Designing a minibinder against protein E6

A phenylalanine on a glycine-rich loop sits at the heart of this site on protein E6, with helices and a short strand nearby. The starting design, a 72-residue minibinder, meets the site with its first and third helices. All structures here are models, and every statement about binding is a prediction drawn from a modeled interface, with nothing measured.

Target sequence: MDLPETIRDLCELLEASAESIEIPCYFCKKPLDPQDKHRFSVRDLRLTYKDGKPYGSCSRCTRQAARHERETALHTVPVTLHEIELLEGVGIDRIVLRCTNCLKPLAFTEKLAYAQGGFYAIALGNQKYRAVCRYCMRPDGQA

Starting binder: NMSREEKMKRNAKYMEALAKLLKRAKEEGYSEEEARRILERFIEQVPDERSKKGLREMLELLLEALREENSQ

Backbone model:
């Protein structure tokens, strides 16, 4: 039995609108408001099931989780987009590179800008790669 | 003789400066064309030619994102 991984698929399964379904945040337990449901979907985040109940993440907790992940990573390694292609065995269009601040996947054109400029992404280990998206241009160390 | 970490920090500072200049231009009511000219002047002062290419691409992505925020 496959559980829905996205809010859209959950809505389809339950034959309900996103507005009618209560989805709590995994971290703070508060229900996601409509804007947070939209952002969760745009960021291509996946629902987490605990005791059969679906959880998402609100925008605030998503940013806190991203910061925590960076701060607790054992070794971060600067990597170019070409090096990620080699490590993952896929072309730049297939690379999954998420924002260090909001976890949104970088668009193809954002990845091309990094490659063209020789800018580095960060490898966190476990095939996780991060860079700053166009909406969050606030590199690490910014208060 | 810069390390990878040093290059990464330098490039992050370039991107941060670009974003801060764009934010400032928006707050001061500049048009997109005026903001582009300001950011292009900053980019022209960057000594590394490869970085300039990437920053020009990033400038266009930042302006595109700004247009998306302003649209209904």
């Amino acid at each position: 039995m496959d559980l829905p991984e996205t809010i859209r698929d959950l809505c389809e399964l339950l034959e309900a609108s996103a507005e009618s379904i209560e989805i709590p945040c995994y971290f703070c337990k508060k229900p996601l408001d409509p804007q947070d449901k939209h952002r969760f979907s745009v960021r291509d985040l996946r629902l987490t099931y605990k005791d059969g109940k679906p959880y998402g993440s609100c925008s605030r907790c998503t940013r806190q989780a991203a910061r925590h992940e960076r701060e607790t990573a054992l070794h971060t390694v600067p990597v170019t987009l070409h090096e990620i292609e080699l490590l993952e065995g896929v072309g730049i269009d297939r690379i999954v590179l998420r924002c260090t601040n909001c976890l949104k996947p970088l668009a193809f054109t954002e990845k091309l800008a990094y490659a063209q400029g020789g800018f580095y992404a960060i490898a966190l280990g476990n095939q996780k790669y991060r860079a700053v998206c166009r909406y969050c241009m606030r590199p690490d160390g910014q208060a | 003789n810069m390390s990878r970490e040093e290059k990464m920090k330098r490039n992050a500072k370039y991107m941060e400066a670009l974003a801060k200049l764009l934010k400032r231009a928006k707050e001061e009511g500049y048009s997109e064309e005026e903001a582009r000219r300001i950011l292009e002047r900053f980019i022209e002062q960057v000594p590394d030619e490869r970085s300039k290419k990437g920053l020009r691409e990033m400038l266009e992505l930042l302006l595109e994102a700004l247009r998306e925020e302003n649209s209904q």

That phenylalanine is the target's Phe119. Binder helix 1 runs from the target's Pro78 and Tyr120, past Phe119, toward Met137 and Pro139. Helix 3 reaches from the loop at Gly117 and Gly118, along the target helix carrying Ala113, to Arg134 and Tyr135. Every residue mentioned with a number of 77 or above belongs to the target, and the rest belong to the binder. Each candidate is a mutation of the incumbent, the best design so far, and is compared with it.

Candidate 1. If M15L is applied to the binder, predicted binding goes down. Met15, on helix 1, rests against the target's Tyr114, Phe119 and Met137, and with leucine there the model finds no reliable placement for the binder. Both side chains are hydrophobic, so the difficulty may be shape: leucine's forked end could sit awkwardly among these neighbors. The starting design remains the incumbent.

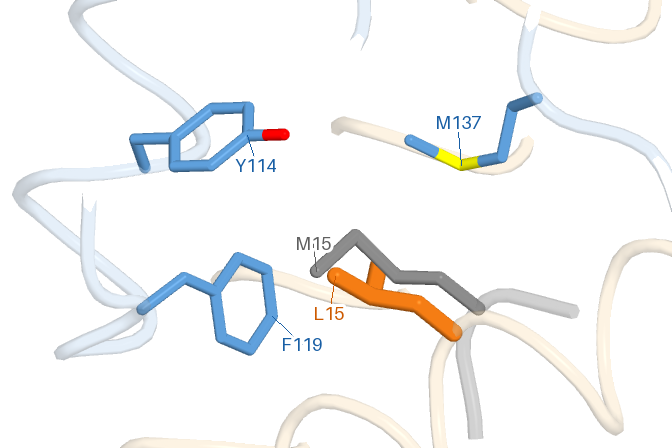
M15L beside the target's Tyr114, Phe119 and Met137, with the old side chain in gray, the new one in orange and target residues in blue. In every panel, a dashed line is a polar contact in that particular model; the text goes by what most predictions agree on, which may be fewer bonds.

Candidate 2. Once N11F is made, the modeled interaction with the target is severely undermined. Asn11, a turn earlier on helix 1, lies against the target's Phe119. Pairing one aromatic ring with another can be productive, but this candidate has no convincing bound arrangement. The likely reading is that a space suited to asparagine cannot take a phenyl ring. Asn11 stays.

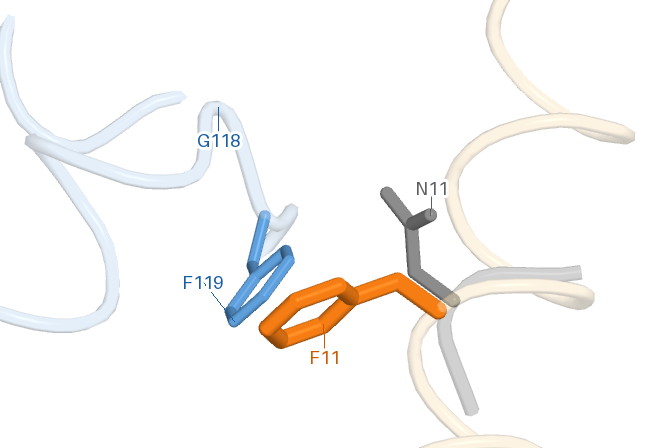
N11F, laid onto the earlier design's pose, near the target's Gly118 and Phe119.

Candidate 3. R50W, within the binding region, is predicted to disfavor binding. Arg50 on helix 3 hydrogen-bonds to the target backbone at Ala115 and Gln116 and lies across Gly117 and Gly118. With tryptophan, the binder's position becomes uncertain. Glycines offer little but backbone to lean on, and a broad, rigid indole probably adapts to that surface less well than a slimmer polar side chain. The mutation is dropped.

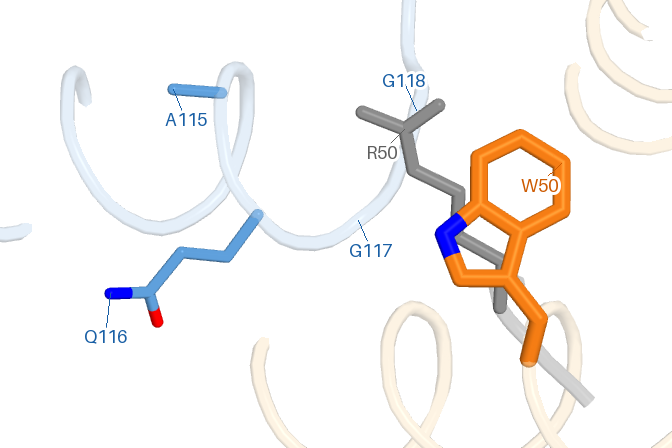
R50W at the target's Ala115, Gln116, Gly117 and Gly118.

Candidate 4. For L61F, the prediction is strongly unfavorable. Leu61, further along helix 3, nestles among the target's Thr109, Glu110 and Arg134. These residues are polar, but the carbon portions of their side chains can cradle a leucine. The phenylalanine version yields no trustworthy complex, which suggests that the cradle is too tight for a flat ring. Leu61 is retained.

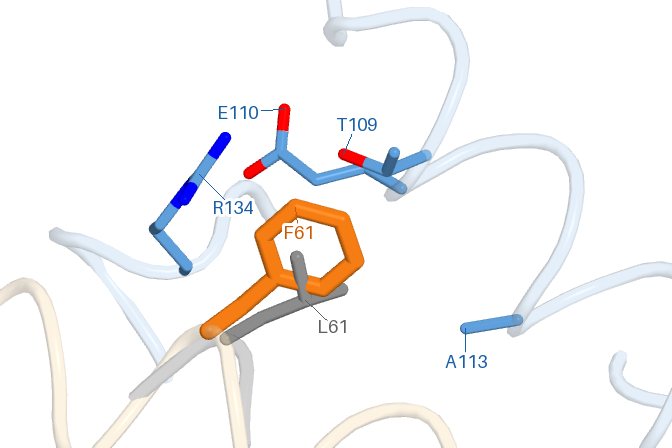
L61F, laid onto the earlier design's pose, among the target's Thr109, Glu110, Ala113 and Arg134.

Candidate 5. If R4H is applied, binding is expected to fall. Arg4, near the start of helix 1, forms a salt bridge with the target's Glu83, hydrogen-bonds to the backbone of Pro78, and leans on Pro78 and Tyr120. The histidine candidate does not dock with any certainty. Histidine is shorter and mostly uncharged at neutral pH, so it is plausibly a poor partner for Glu83. The incumbent is unchanged.

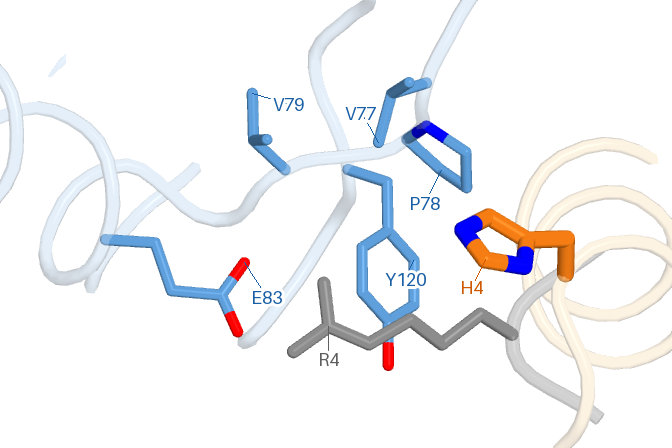
R4H near the target's Pro78, Glu83 and Tyr120.

Candidate 6. Once M58Q is made, the predicted interaction is greatly weakened. Met58 reaches from helix 3 to the target's Tyr114, Phe119 and Met137, the same cluster that the binder's Met15 touches. With glutamine, no dependable binding mode emerges. The two side chains are of similar length, which points to polarity as the problem: an amide in this greasy patch would give up water and find few hydrogen-bond partners in return. Met58 stays.

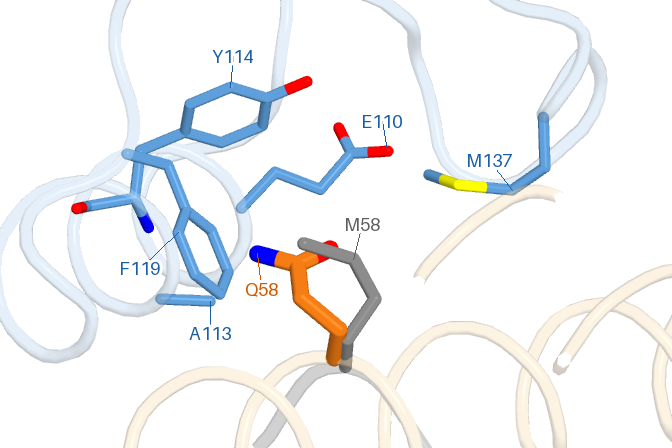
M58Q, laid onto the earlier design's pose, facing the target's Tyr114, Phe119 and Met137.

Candidate 7. G54S heavily disfavors binding in the model. Gly54 on helix 3 only grazes the target's Ala113, Gln116, Gly117 and Phe119, yet serine there leaves the complex without a well-defined arrangement. Light contact at a glycine need not mean spare room. The helix may pass so close to the target that even a small side chain pushes the two apart. Gly54 is kept.

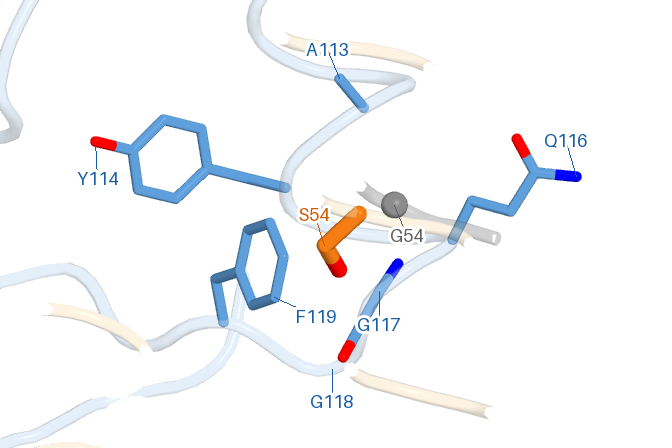
G54S, laid onto the earlier design's pose, next to the target's Ala113, Gln116, Gly117 and Phe119.

Candidate 8. For R50Q, the prediction is favorable. Gln50 still lies across the target's Gly117 and Gly118, but it lacks arginine's hydrogen bonds to the backbone of Ala115 and Gln116. Those bonds appear to be dispensable, and the contacts do not explain the gain. R50Q is carried forward, and this candidate becomes the incumbent.

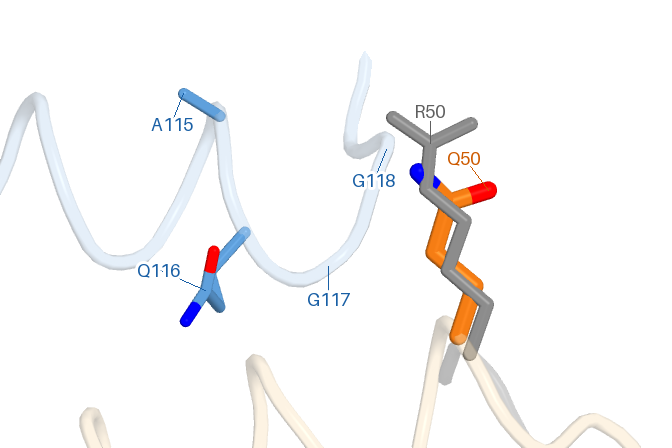
R50Q against the target loop at Gly117 and Gly118, with Ala115 and Gln116 alongside.

Candidate 9. If L61H is applied, computed binding drops sharply. A polar ring might seem a match for the target's Thr109, Glu110 and Arg134, which surround Leu61, but the model can no longer place the binder with confidence. Histidine and phenylalanine differ in polarity and fare alike here, so the flat, rigid shape they share is the likelier obstacle. The incumbent keeps its leucine.

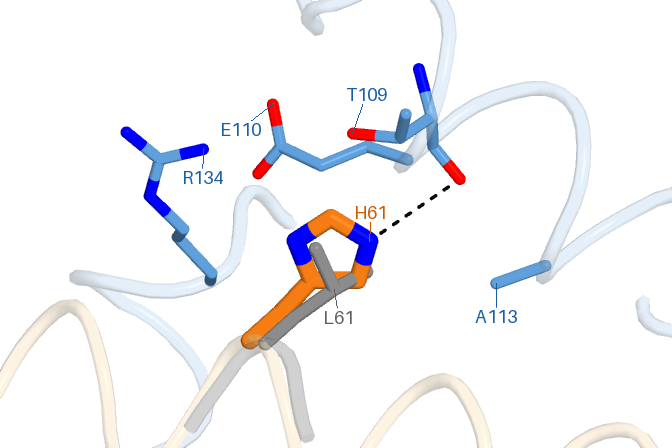
L61H among the target's Thr109, Glu110, Ala113 and Arg134.

Candidate 10. Once E69D is made, the modeled interaction is undermined. In the incumbent, Glu69 at the end of helix 3 forms a salt bridge with the target's Arg138. Asp69 has the same charge but makes no lasting contact, presumably because it is one carbon too short. On helix 1, Glu16 and Lys20 also lose touch with the target's Pro139. Glu69 stays.

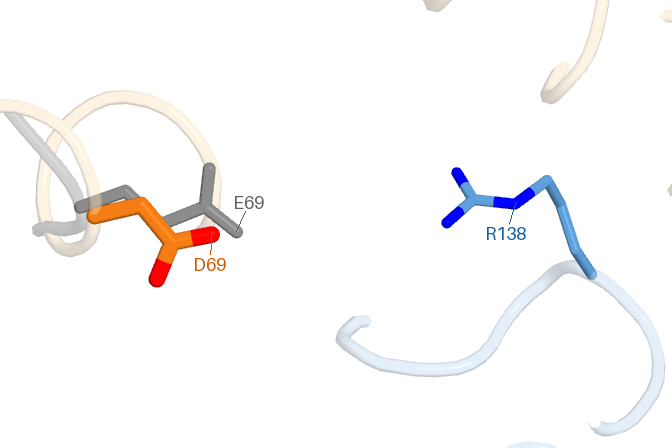
E69D and the target's Arg138.

Candidate 11. K23Y is predicted to favor binding. Lys23, late in helix 1, has no consistent contact with the target, whereas Tyr23 settles against Arg138 and Pro139. Aromatic faces suit both proline rings and arginine side chains, and the mutation also removes a positive charge from the vicinity of Arg138. The binder's Glu16 and Lys20 let go of Pro139, but the new packing seems to outweigh that loss. K23Y joins R50Q in the incumbent.

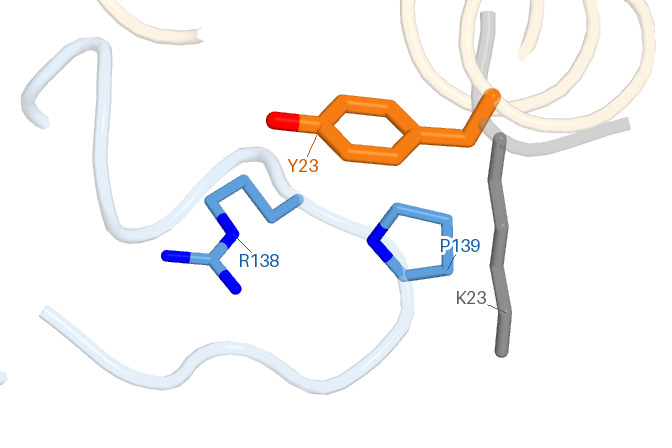
K23Y beside the target's Arg138 and Pro139.

Candidate 12. For Q50N, the prediction is essentially no effect. The shorter Asn50 trades glutamine's contact with the target's Gly117 and Gly118 for a hydrogen bond to Gln116. Elsewhere, the binder's Lys20 regains Pro139 and Glu57 hydrogen-bonds to the backbone of Ala113, while Arg4 loses its packing on Pro78, Met15 leaves Tyr114 and Ala19 leaves Met137. The gains and losses appear to cancel, and the incumbent keeps Gln50.

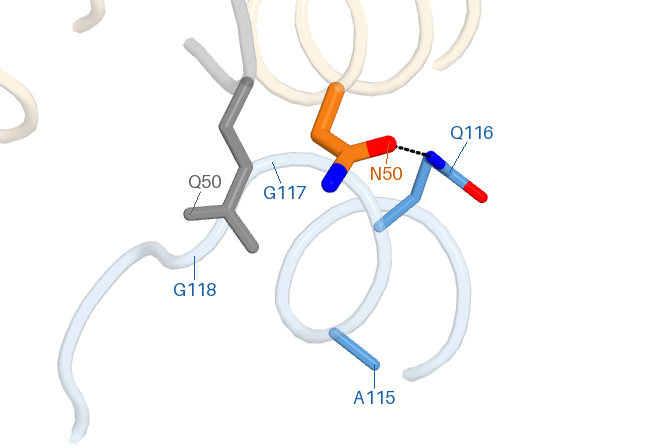
Q50N near the target's Gln116, Gly117 and Gly118.

Candidate 13. If M8A is applied, predicted binding goes up. Met8 on helix 1 sits against the target's Pro78 and Tyr120, and Ala8 touches both with only a methyl group. The binder's Lys20 also returns to Pro139. Methionine's extra length is apparently unnecessary, and a small, helix-favoring residue may let helix 1 seat more comfortably. The incumbent now carries R50Q+K23Y+M8A.

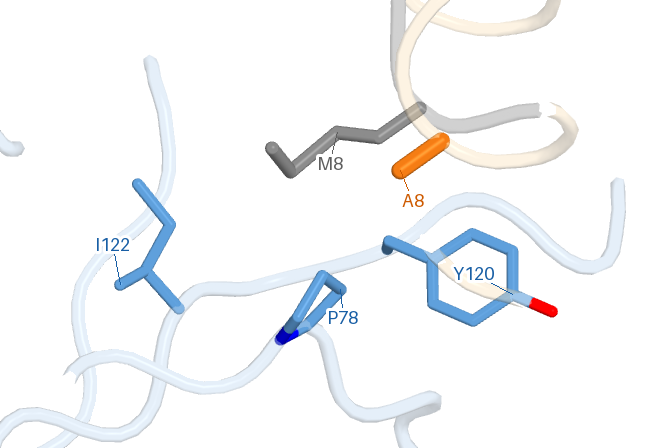
M8A facing the target's Pro78, Tyr120 and Ile122.

Candidate 14. Once G54T is made, the computed interaction is badly undermined. Threonine puts a branched side chain where Gly54 skims the target's Ala113, Gln116, Gly117 and Phe119, and no credible docked structure results. Together with the serine result, this supports the inference that helix 3 has no clearance for a side chain here. The mutation is discarded.

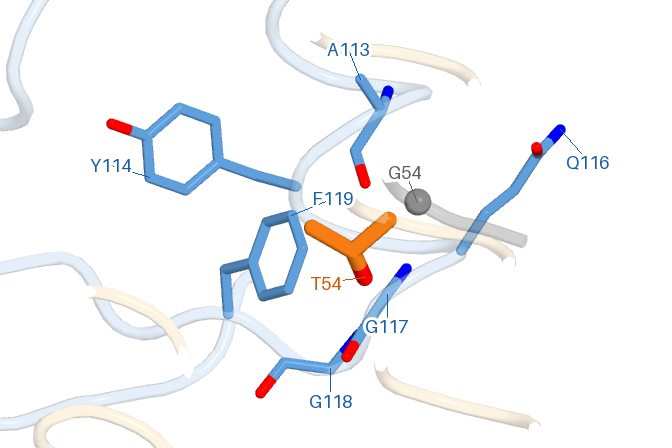
G54T, laid onto the earlier design's pose, next to the target's Ala113, Gln116, Gly117 and Phe119.

Candidate 15. R4Y is predicted to disfavor binding strongly. Tyr4 keeps the hydrogen bond to the backbone of the target's Pro78 and the packing on Pro78 and Tyr120. It also touches Glu83, but a neutral hydrogen bond replaces the salt bridge. Further along the binder, Met15 picks up Met137, and Lys26 comes close to the like-charged Arg138. That repulsion may contribute, but the common thread with histidine is the loss of a full positive charge at Glu83. Arg4 stays.

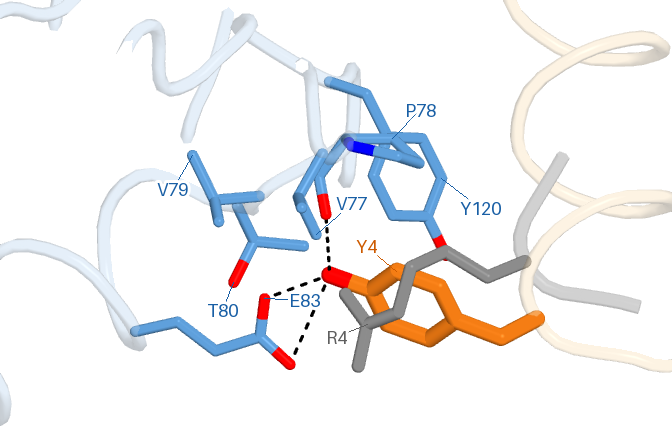
R4Y near the target's Pro78, Glu83 and Tyr120.

Candidate 16. For E68Q, the prediction is unfavorable. Glu68, near the end of helix 3, both hydrogen-bonds to the target's Tyr135 and rests against it. Gln68 keeps the hydrogen bond but loses the packing. A carboxylate is generally a stronger acceptor than an amide, and its charge may also suit a stretch of target that includes Arg134 and Arg138. Glu68 is retained.

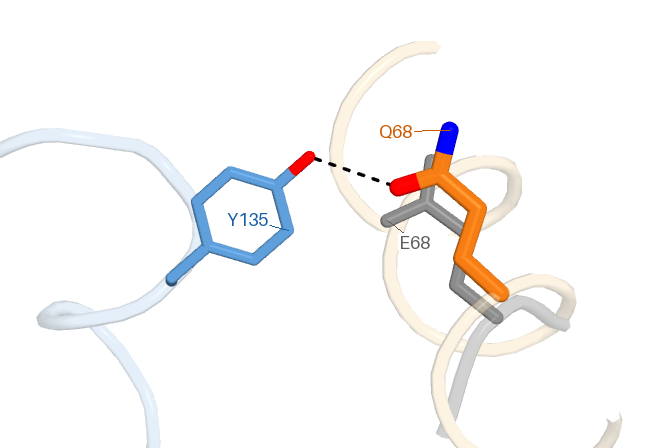
E68Q and the target's Tyr135.

Candidate 17. If E57L is applied, binding is expected to rise. In the incumbent, Glu57 on helix 3 touches the target's Ala113 and has no charged partner. Leu57 covers Ala113 and extends to Gln116. A hydrophobic side chain probably suits the alanine methyl and the carbon stem of the glutamine better than a carboxylate does. E57L is carried into the incumbent.

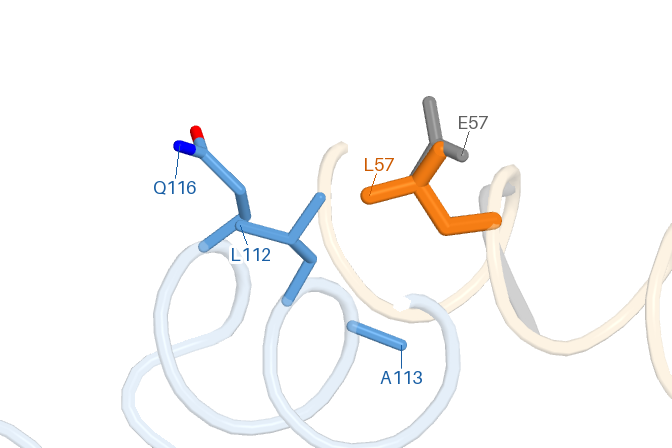
E57L beside the target's Leu112, Ala113 and Gln116.

Candidate 18. Once Q50R is made, the modeled interaction is preserved at about the incumbent's level. The returning arginine restores the hydrogen bonds to the target backbone at Ala115 and Gln116 and still lies over Gly117 and Gly118, while the binder's Leu57 gains contact with Leu112. These additions bring no clear benefit. Glutamine's earlier advantage does not reappear, so it may depend on the rest of the binder. Gln50 stays.

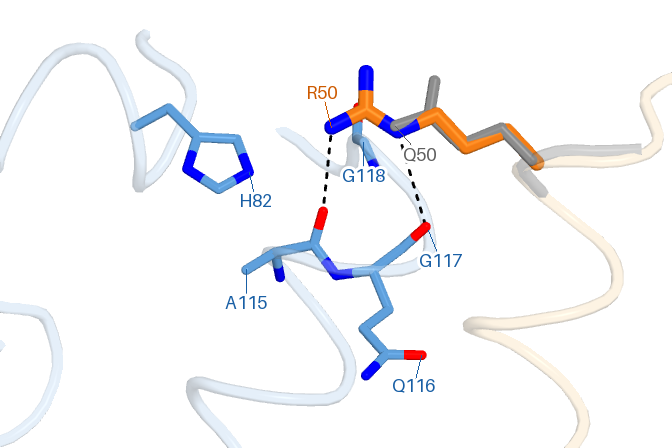
Q50R at the target's Ala115, Gln116, Gly117 and Gly118.

Candidate 19. M15V has a roughly neutral influence on predicted binding. In the incumbent, Met15 touches the target's Tyr114 and Phe119. Val15 keeps Phe119 and exchanges Tyr114 for Met137, and the binder's Met58 gains contact with Phe119, perhaps making up for the smaller residue. Methionine's length thus seems optional. The contacts do not show why valine is tolerated when leucine is not, and the two are tested in different backgrounds. The incumbent keeps Met15.

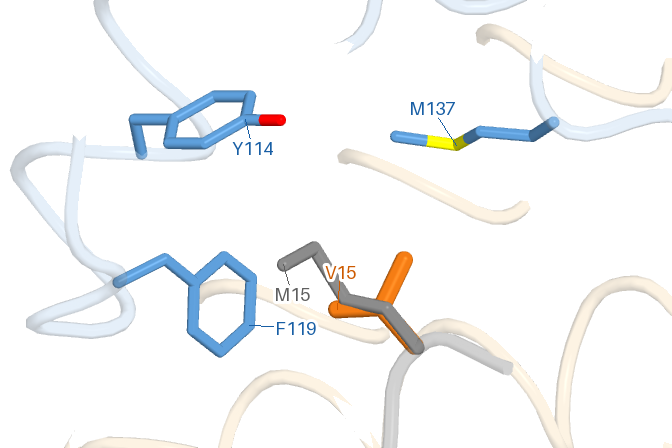
M15V beside the target's Tyr114, Phe119 and Met137.

The best design overall is candidate 17, which carries M8A+K23Y+R50Q+E57L. It is predicted to bind far better than the starting design, and its interface is modeled with confidence.

Final binder: NMSREEKAKRNAKYMEALAKLLYRAKEEGYSEEEARRILERFIEQVPDEQSKKGLRLMLELLLEALREENSQ

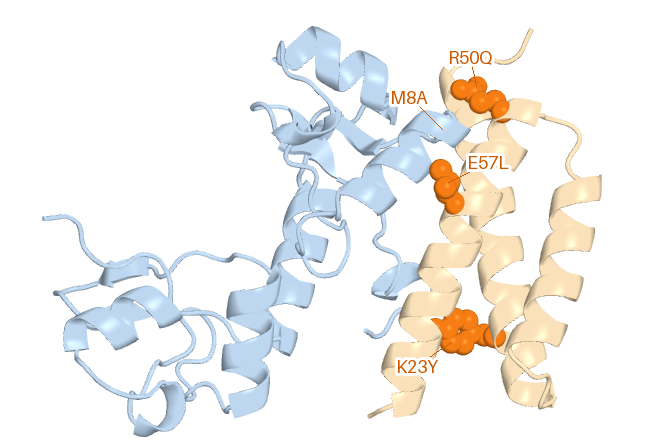
The final complex, with the target in pale blue, the binder in pale orange and the side chains that differ from the start as orange spheres.

At the center of the site, the predictions favor hydrophobic cover for the target's Tyr114, Phe119 and Met137. Binder positions 15, 19, 55, 58 and 62 supply it, with methionine preferred over glutamine at 58 and either methionine or valine serving at 15. Close fit matters alongside polarity: the models favor asparagine over phenylalanine at 11, glycine at 54 where helix 3 skims the target, alanine at 8 against Pro78 and Tyr120, and leucine at 61 among Thr109, Glu110 and Arg134.

Around the edges, the predictions favor long, charged side chains: arginine at 4 for the target's Glu83, and glutamate at 68 for Tyr135 and at 69 for Arg138. Glu64 also pairs with Arg134, though no candidate varies it. Where a charged binder residue has no charged partner, packing can serve better, as with tyrosine at 23 against Arg138 and Pro139 and leucine at 57 over Ala113 and Gln116. Position 50 accepts glutamine, asparagine or arginine.

The predictions weigh against rings at 4, 11, 50 and 61, leucine at 15, a polar residue at 58, even a small side chain at 54, and shortening or neutralizing the charged residues that meet the target at either end of the interface.